# An antibody Fv against a bacterial DUF3791 protein

A helical tyrosine stands out on this face of the target, a bacterial DUF3791 domain-containing protein, with a hydrophobic patch and a run of acidic side chains nearby. The binder is an antibody Fv, numbered sequentially along each chain. Nothing here is measured: the structures are predicted, and each change is judged by how the model rates the resulting interface.

Target: MDKKILEFITFTIGSIANSVHKSPSEIYKILKQTNIIDGYLVPAYDVLHTFSRQYLVNDIIEFLEEKGVKLC

Starting design: VH: QVQLVQSGSEVKKPGASVTVSCKASGYNLLHYLAHWVRQAPGQGLEWIGWIVYINDAANYGQKFEDRVSMTRETSISTAYMELRSLRSDDTAVYYCLTSRIRRDSGIAYWGQGTLVTVSS VL: DIQMTQSPSTLSASVGDRVTITCRASQTVYQNLAWYQQKPGKAPNILIYKASDLKNGVPARFSGGGSGTEFTLTISGLQPDDFATYYCQQNYSLPITFGQGTKVEIK

Co-folded model of the target and the binder:
């Protein structure tokens, strides 16, 4: 995995964790189980890293809700 | 229903520029990106680049990087592709496509195509 | 970039035949694979998305299979309207990429 993409995944997990007041470890497990890391963050890195932190966090929360997972 | 309508065909001389427009309707563009693809006569599909509607981030194929510009005007739901320094081998049908950034539907929606003919 | 390779490049067949076109990806695209049909002078029309999901309005004689790196498009009982060029396209990673095309011709 490219170092920049790994850093982006780490940033994203931390940003969500802060927003919903959950541990980064818990957020990682959820994003891995729902295939958001391998199926979205990695393949769409070129687009997603251009988003603001708040927009990215909100997008992923909505994506999780579409998959039946609520973080809040 | 998603619909993409492209500008009309163009005839250009070598060295000129062309701008093809692609107007979208039937959806919220903020969760989408536009792709541009061309097809020379009798040939396959060649990717040119993509642009994101929400922040206009763009990426171009290395072959086109020095000659192509992609822009968008979200207020009229329109993407633009300009190809500069035209040559005869740029003669092709140019297509716009749109897809969701998440790509969870697997569907790309296509414009009808714009024929650009470059001849001296 | 993910390279998509189709085989065969050209296929000669008769009405009523069962034909199969193969598409191979240079790395996994999971099930993010679409098949298109293109007739001369027209834009490509989607047939299959998500490797095997038939687009509404597409005849049931079209079917898609595979996942990961190996995919197939099958036409069971070829009809006159099916003589066209077919493309696979991955929608897993940017940039989106296409196979080189398979022309299905009348024998």
């Amino acid at each position: 995995m490219d170092k920049k993409i790994l850093e982006f995944i780490t940033f994203t997990i931390g940003s969500i964790a802060n927003s919903v007041h959950k541990s980064p470890s818990e957020i990682y497990k959820i994003l891995k189980q729902t295939n958001i890391i391998d199926g979205y963050l990695v393949p769409a890195y070129d687009v997603l890293h251009t988003f603001s932190r708040q927009y990215l966090v909100n997008d992923i929360i909505e994506f999780l809700e579409e998959k039946g997972v609520k973080l809040c | 229903q998603v619909q993409l309508v492209q500008s009309g065909s163009e005839v250009k001389k070598p060295g000129a520029s062309v701008t093809v427009s692609c107007k979208a309707s039937g959806y919220n563009l903020l969760h989408y990106l536009a792709h541009w693809v061309r097809q020379a006569p009798g040939q396959g599909l060649e990717w040119i680049g993509w642009i994101v509607y929400i922040n206009d981030a763009a990426n171009y194929g290395q072959k086109f990087e020095d000659r192509v510009s992609m822009t968008r005007e979200t207020s009229i739901s329109t993407a633009y592709m300009e190809l500069r320094s035209l040559r005869s081998d740029d003669t092709a049908v140019y297509y716009c496509l749109t897809s969701r950034i998440r790509r969870d539907s697997g569907i790309a929606y296509w414009g009808q195509g714009t024929l650009v003919t470059v001849s001296s | 970039d993910i390279q998509m390779t189709q085989s065969p490049s050209t296929l000669s067949a008769s009405v009523g035949d069962r034909v199969t076109i193969t598409c191979r990806a240079s790395q996994t695209v999971y099930q993010n694979l679409a098949w298109y049909q293109q007739k001369p002078g027209k834009a490509p029309n989607i047939l299959i998305y998500k490797a095997s999901d038939l687009k509404n309005g597409v005849p049931a004689r079209f079917s898609g299979g595979g996942s990961g790196t190996e995919f197939t498009l099958t036409i069971s009982g070829l009809q006159p309207d099916d003589f066209a060029t077919y493309y696979c396209q991955q929608n897993y990673s940017l940039p989106i990429t296409f196979g080189q095309g398979t022309k299905v011709e009348i024998k």

At the start, heavy-chain CDR-H1 meets that tyrosine, target Y55. CDR-H2 covers target V47, T50 and F51, while CDR-H3 reaches target Y40 and the acidic D59, E62 and E66. Light-chain Y92 rests on target P43. Each mutant is compared with the parent sequence, the best design up to that point.

## CDR-H1 at target Y55

Heavy-chain H31F replaces a histidine that hydrogen-bonds to target Y55. Predicted affinity falls, and the model cannot place the mutant with confidence. Phenylalanine keeps a ring but has no polar side-chain atoms, so the lost hydrogen bond is a plausible cause.

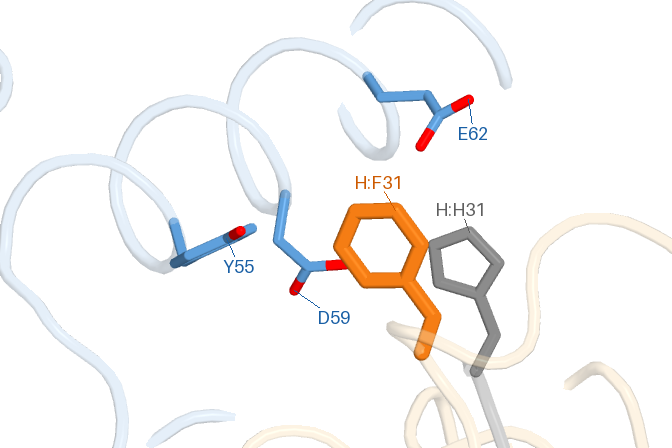
Heavy-chain H31F near target Y55, D59 and E62, with the old side chain gray, the new one orange and target residues blue. Each close-up shows one of several predicted models, with close polar atoms joined by dashes; some don't hold up in repeat predictions, and the text doesn't count them.

## CDR-H3 at the acidic helix

Heavy-chain R102T removes an arginine that lies against target Y40 and F63, forms salt bridges with D59, E62 and E66, and hydrogen-bonds to the D59 backbone. The mutant comes out behind in the prediction. No reliable pose emerges, but a short, neutral threonine presumably cannot engage those acids.

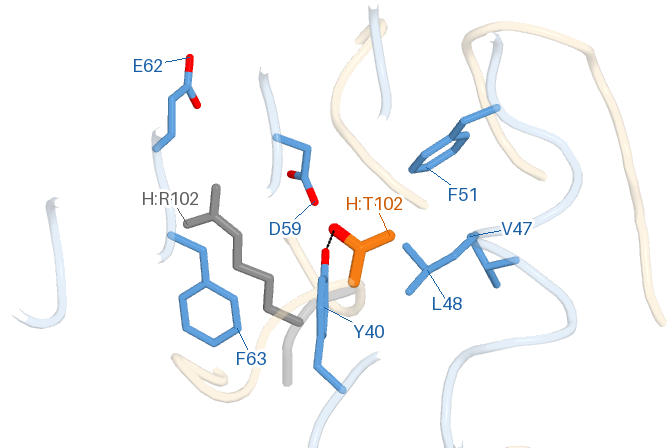
Heavy-chain R102T among target residues including Y40, D59, E62 and F63.

Heavy-chain R102H offers the same acids and rings an imidazole. Predicted affinity is lower, with the placement uncertain. Histidine is shorter than arginine and mostly uncharged, which probably leaves the acids without a partner.

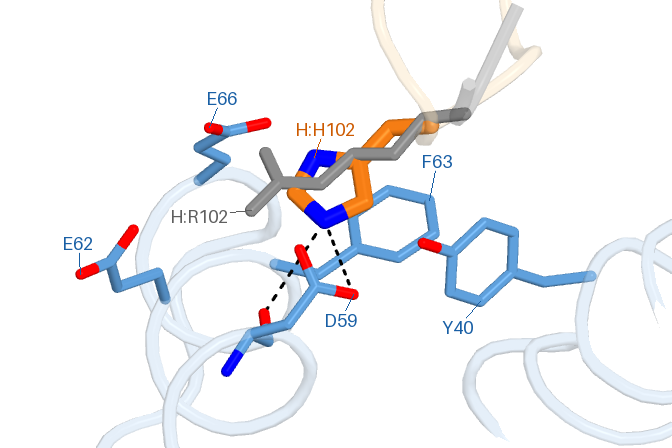
Heavy-chain R102H with target Y40, D59, E62, F63 and E66.

## Heavy-chain loops across the hydrophobic patch and acids

Heavy-chain I54H changes an isoleucine resting on target F51 and Y55. Predicted affinity rises, and H54 enters the parent sequence. The histidine touches the same rings, while heavy-chain H31 gains a hydrogen bond to target D59. A flat, partly polar ring may suit this aromatic surface and help the neighboring loop settle.

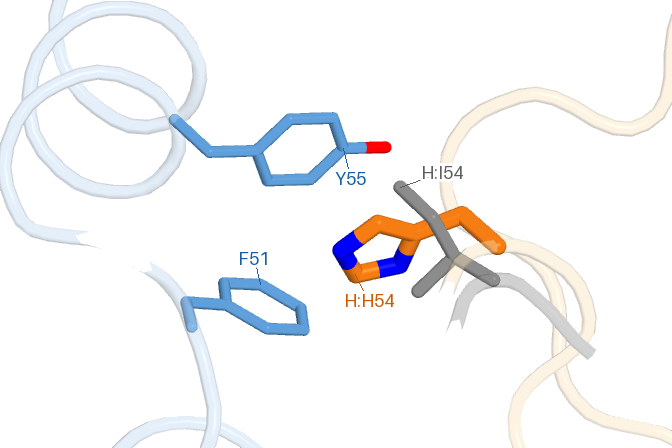
Heavy-chain I54H beside target F51 and Y55.

Heavy-chain R102A cuts the arginine spanning the target's acids, Y40 and F63 back to a methyl group. Predicted affinity decreases sharply, and the model finds no convincing arrangement. Losing both charge and packing surface is the likely reason.

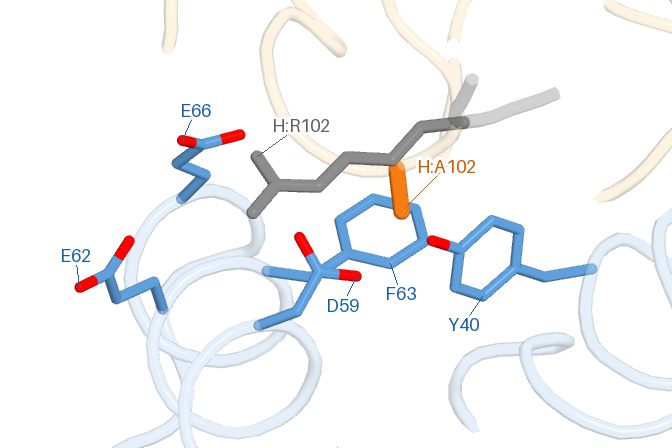
Heavy-chain R102A with target Y40, D59, E62, F63 and E66.

Heavy-chain H54R+R102T alters both the histidine on target F51 and Y55 and the arginine at the acidic helix. By the model, this mutant is far less likely to bind. Its contacts are unresolved. R102T is unfavorable alone in an earlier parent sequence, so the share owed to H54R is unclear.

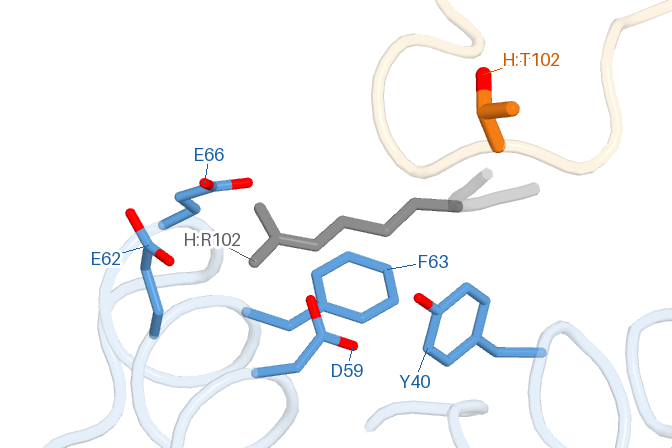
Heavy-chain R102T facing target Y40, D59, E62, F63 and E66.

Heavy-chain L33A shortens a leucine in contact with target V47. Predicted affinity is lower. There is no dependable pose to inspect, but alanine may leave a gap over the valine.

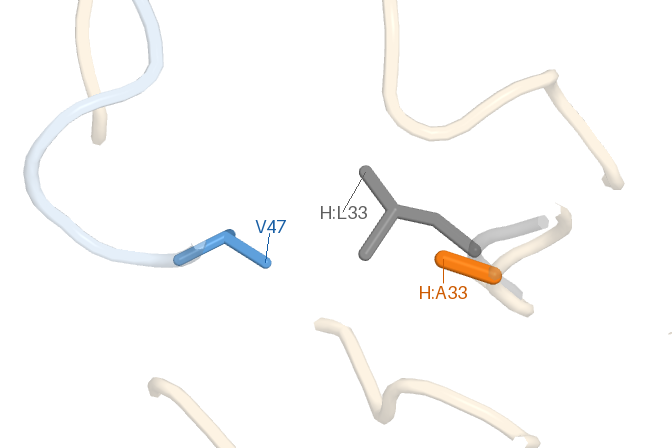
Heavy-chain L33A beside target V47.

Heavy-chain V52I+N55D+R102K changes a valine touching target V47, an asparagine hydrogen-bonded to the side chain and backbone of target T50, and the arginine at the acids. The mutant comes out far behind in the prediction, without a settled pose. Each conservative-looking replacement could contribute: isoleucine adds bulk, aspartate lacks asparagine's hydrogen-bond donor, and lysine keeps the charge but loses the broad guanidinium group.

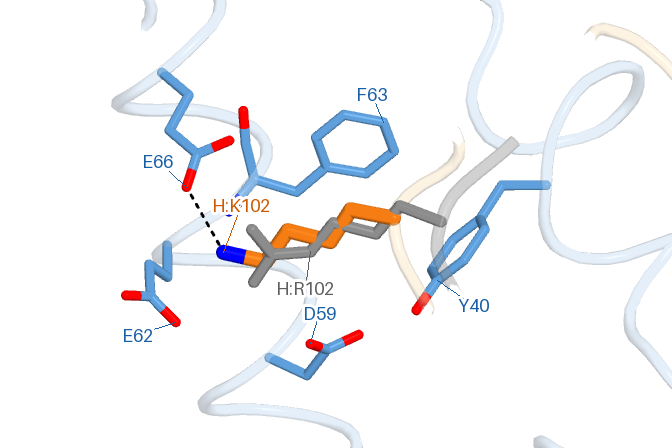
Heavy-chain R102K with target Y40, D59, E62, F63 and E66.

Heavy-chain H31R+V52S replaces the histidine now hydrogen-bonded to target Y55 and D59, along with the valine on target V47. Predicted affinity increases, and both replacements carry forward. Heavy-chain R31 keeps the bond to target Y55, packs against Y55 and D59, and forms salt bridges with D59 and E62. Heavy-chain S52 only grazes target V47 and F51. The new charge pairing could explain the gain, though neither replacement is tested alone.

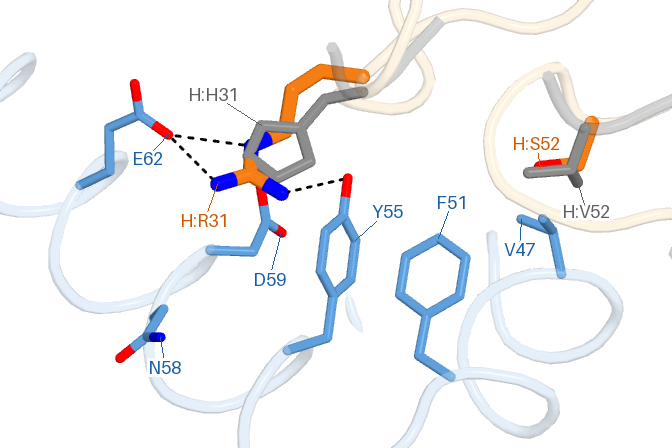
Heavy-chain H31R+V52S with target V47, F51, Y55, N58, D59 and E62.

Heavy-chain L33P puts proline in place of the leucine on target V47. Predicted affinity falls steeply, and the complex is no longer well defined. Like alanine, proline lacks leucine's reach, and it may also distort the backbone.

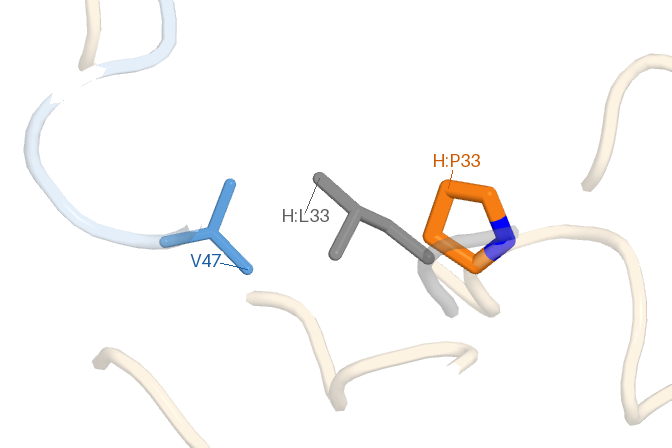
Heavy-chain L33P laid onto the earlier design's pose, beside target V47.

Heavy-chain I101H replaces an isoleucine nestled among target Y40, V47 and F51. Predicted affinity is much lower. The model gives no trustworthy pose, but burying a polar ring in this largely hydrophobic spot would probably be costly.

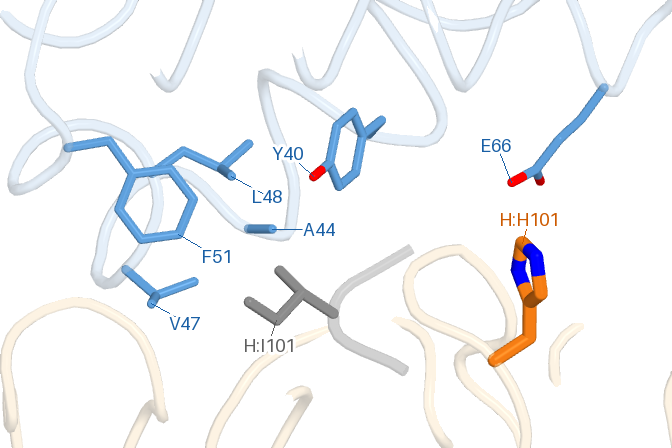
Heavy-chain I101H laid onto the earlier design's pose, among target residues including Y40, V47 and F51.

## CDR-L3 and the neighboring CDR-H3

Light-chain L94F enlarges a leucine that just brushes target P43, A44 and V47. The mutant is less likely to bind, by the model. The phenylalanine lies against target V47, and heavy-chain R103 gains a hydrogen bond to the target P43 backbone and contact with A44. These added contacts do not explain the decline.

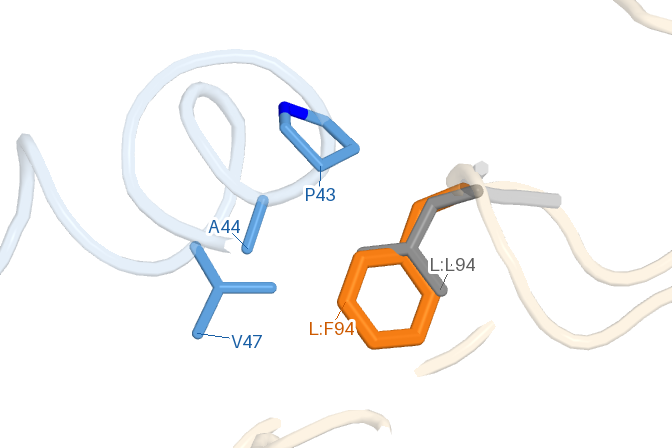
Light-chain L94F with target P43, A44 and V47.

Heavy-chain R102L + light-chain L94V changes the arginine at the target's acids and that same lightly touching leucine. Predicted affinity decreases greatly, leaving no credible pose. Leucine cannot form salt bridges, so the result fits the other heavy-chain R102 replacements, although the light-chain change may contribute.

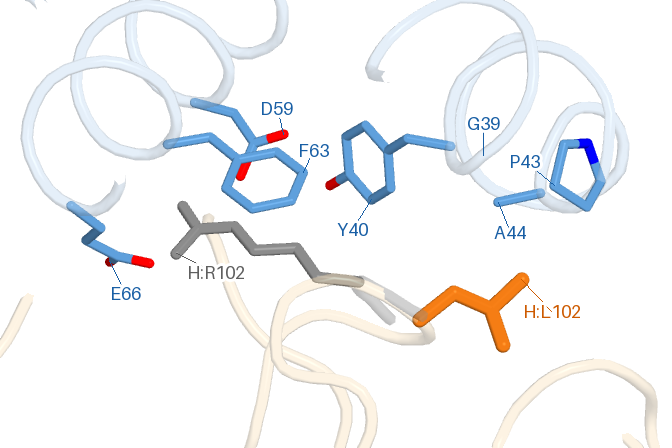
Heavy-chain R102L among target residues including Y40, D59, F63 and E66.

## Around target Y55 and the supporting loops

Heavy-chain L30N replaces a leucine whose backbone hydrogen-bonds to target Y55. It comes out ahead in the prediction and joins the parent sequence. The asparagine keeps the backbone bond, adds a side-chain bond and packs against the tyrosine, while heavy-chain N55 gains contact with target F51. A polar amide may be a better neighbor for the tyrosine hydroxyl.

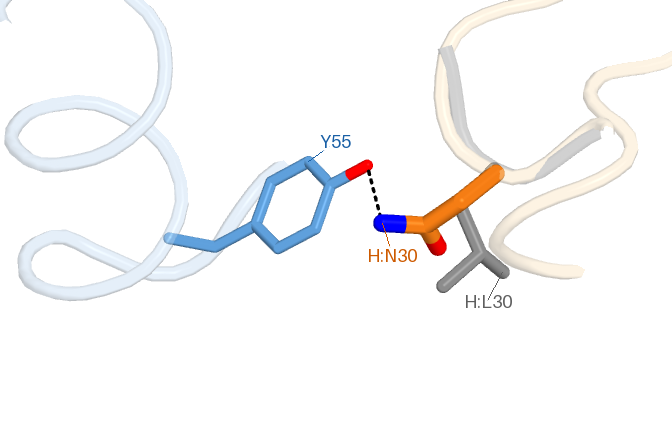
Heavy-chain L30N beside target Y55.

Heavy-chain A34S+D56G+A108L changes a residue in each heavy-chain CDR, none in sustained contact with the target. Predicted affinity is higher, and all three are kept. The new residues make no lasting contact either, and heavy-chain N30 loses its side-chain bond to target Y55. The contacts do not account for the gain, which might come from loop shape or internal packing.

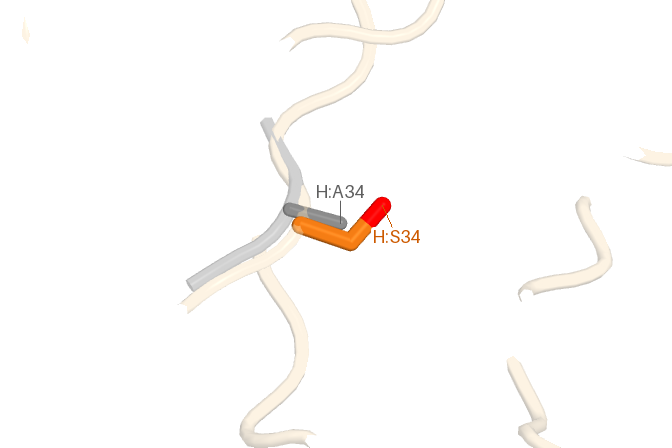
Heavy-chain A34S, with no target residue close enough to be drawn.

Heavy-chain S52R + light-chain S93M enlarges two serines, the first now against target F51 and the second skimming target P43. Predicted affinity falls a long way, and the binder's position becomes uncertain. Arginine may crowd the hydrophobic patch, but its effect cannot be separated from the methionine's.

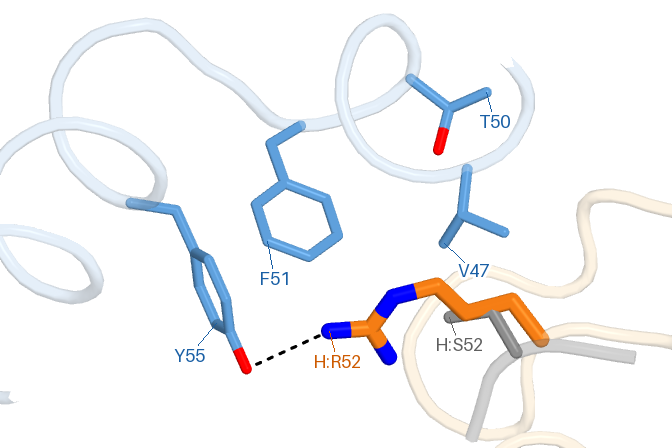
Heavy-chain S52R with target V47, T50, F51 and Y55.

## The whole interface

The best design carries heavy-chain L30N+H31R+A34S+V52S+I54H+D56G+A108L and an unchanged light chain. Its predicted affinity is far higher than the starting design's, and its interface is modelled with confidence.

Final design: VH: QVQLVQSGSEVKKPGASVTVSCKASGYNLNRYLSHWVRQAPGQGLEWIGWISYHNGAANYGQKFEDRVSMTRETSISTAYMELRSLRSDDTAVYYCLTSRIRRDSGILYWGQGTLVTVSS VL: DIQMTQSPSTLSASVGDRVTITCRASQTVYQNLAWYQQKPGKAPNILIYKASDLKNGVPARFSGGGSGTEFTLTISGLQPDDFATYYCQQNYSLPITFGQGTKVEIK

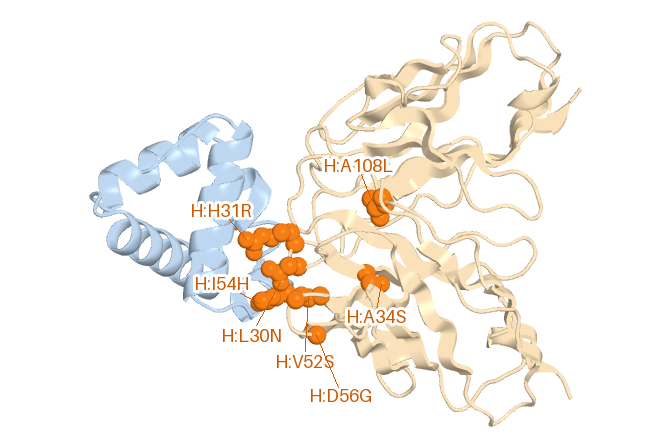
The final complex, with the target pale blue, the binder pale orange and side chains that differ from the start as orange spheres.

At the target's acidic helix, the predictions favor long, positively charged side chains. Heavy-chain R102 is the clearest case, since every mutant lacking it falls behind. Heavy-chain R31, which arrives together with S52, also pairs with target D59 and E62.

Around target Y55, the predictions favor residues that can both pack and hydrogen-bond, such as heavy-chain N30, R31 and H54. Over target Y40, V47 and F51, they favor aliphatic bulk at heavy-chain L33 and I101. Heavy-chain W50 and N55 and light-chain Y92 also contact the target, though none is varied alone.

The predictions argue against shortening or neutralizing heavy-chain R102, and against heavy-chain F31, A33, P33 or H101 and light-chain F94. A small residue at heavy-chain position 52 looks preferable to a large one, but that evidence comes only from combined replacements.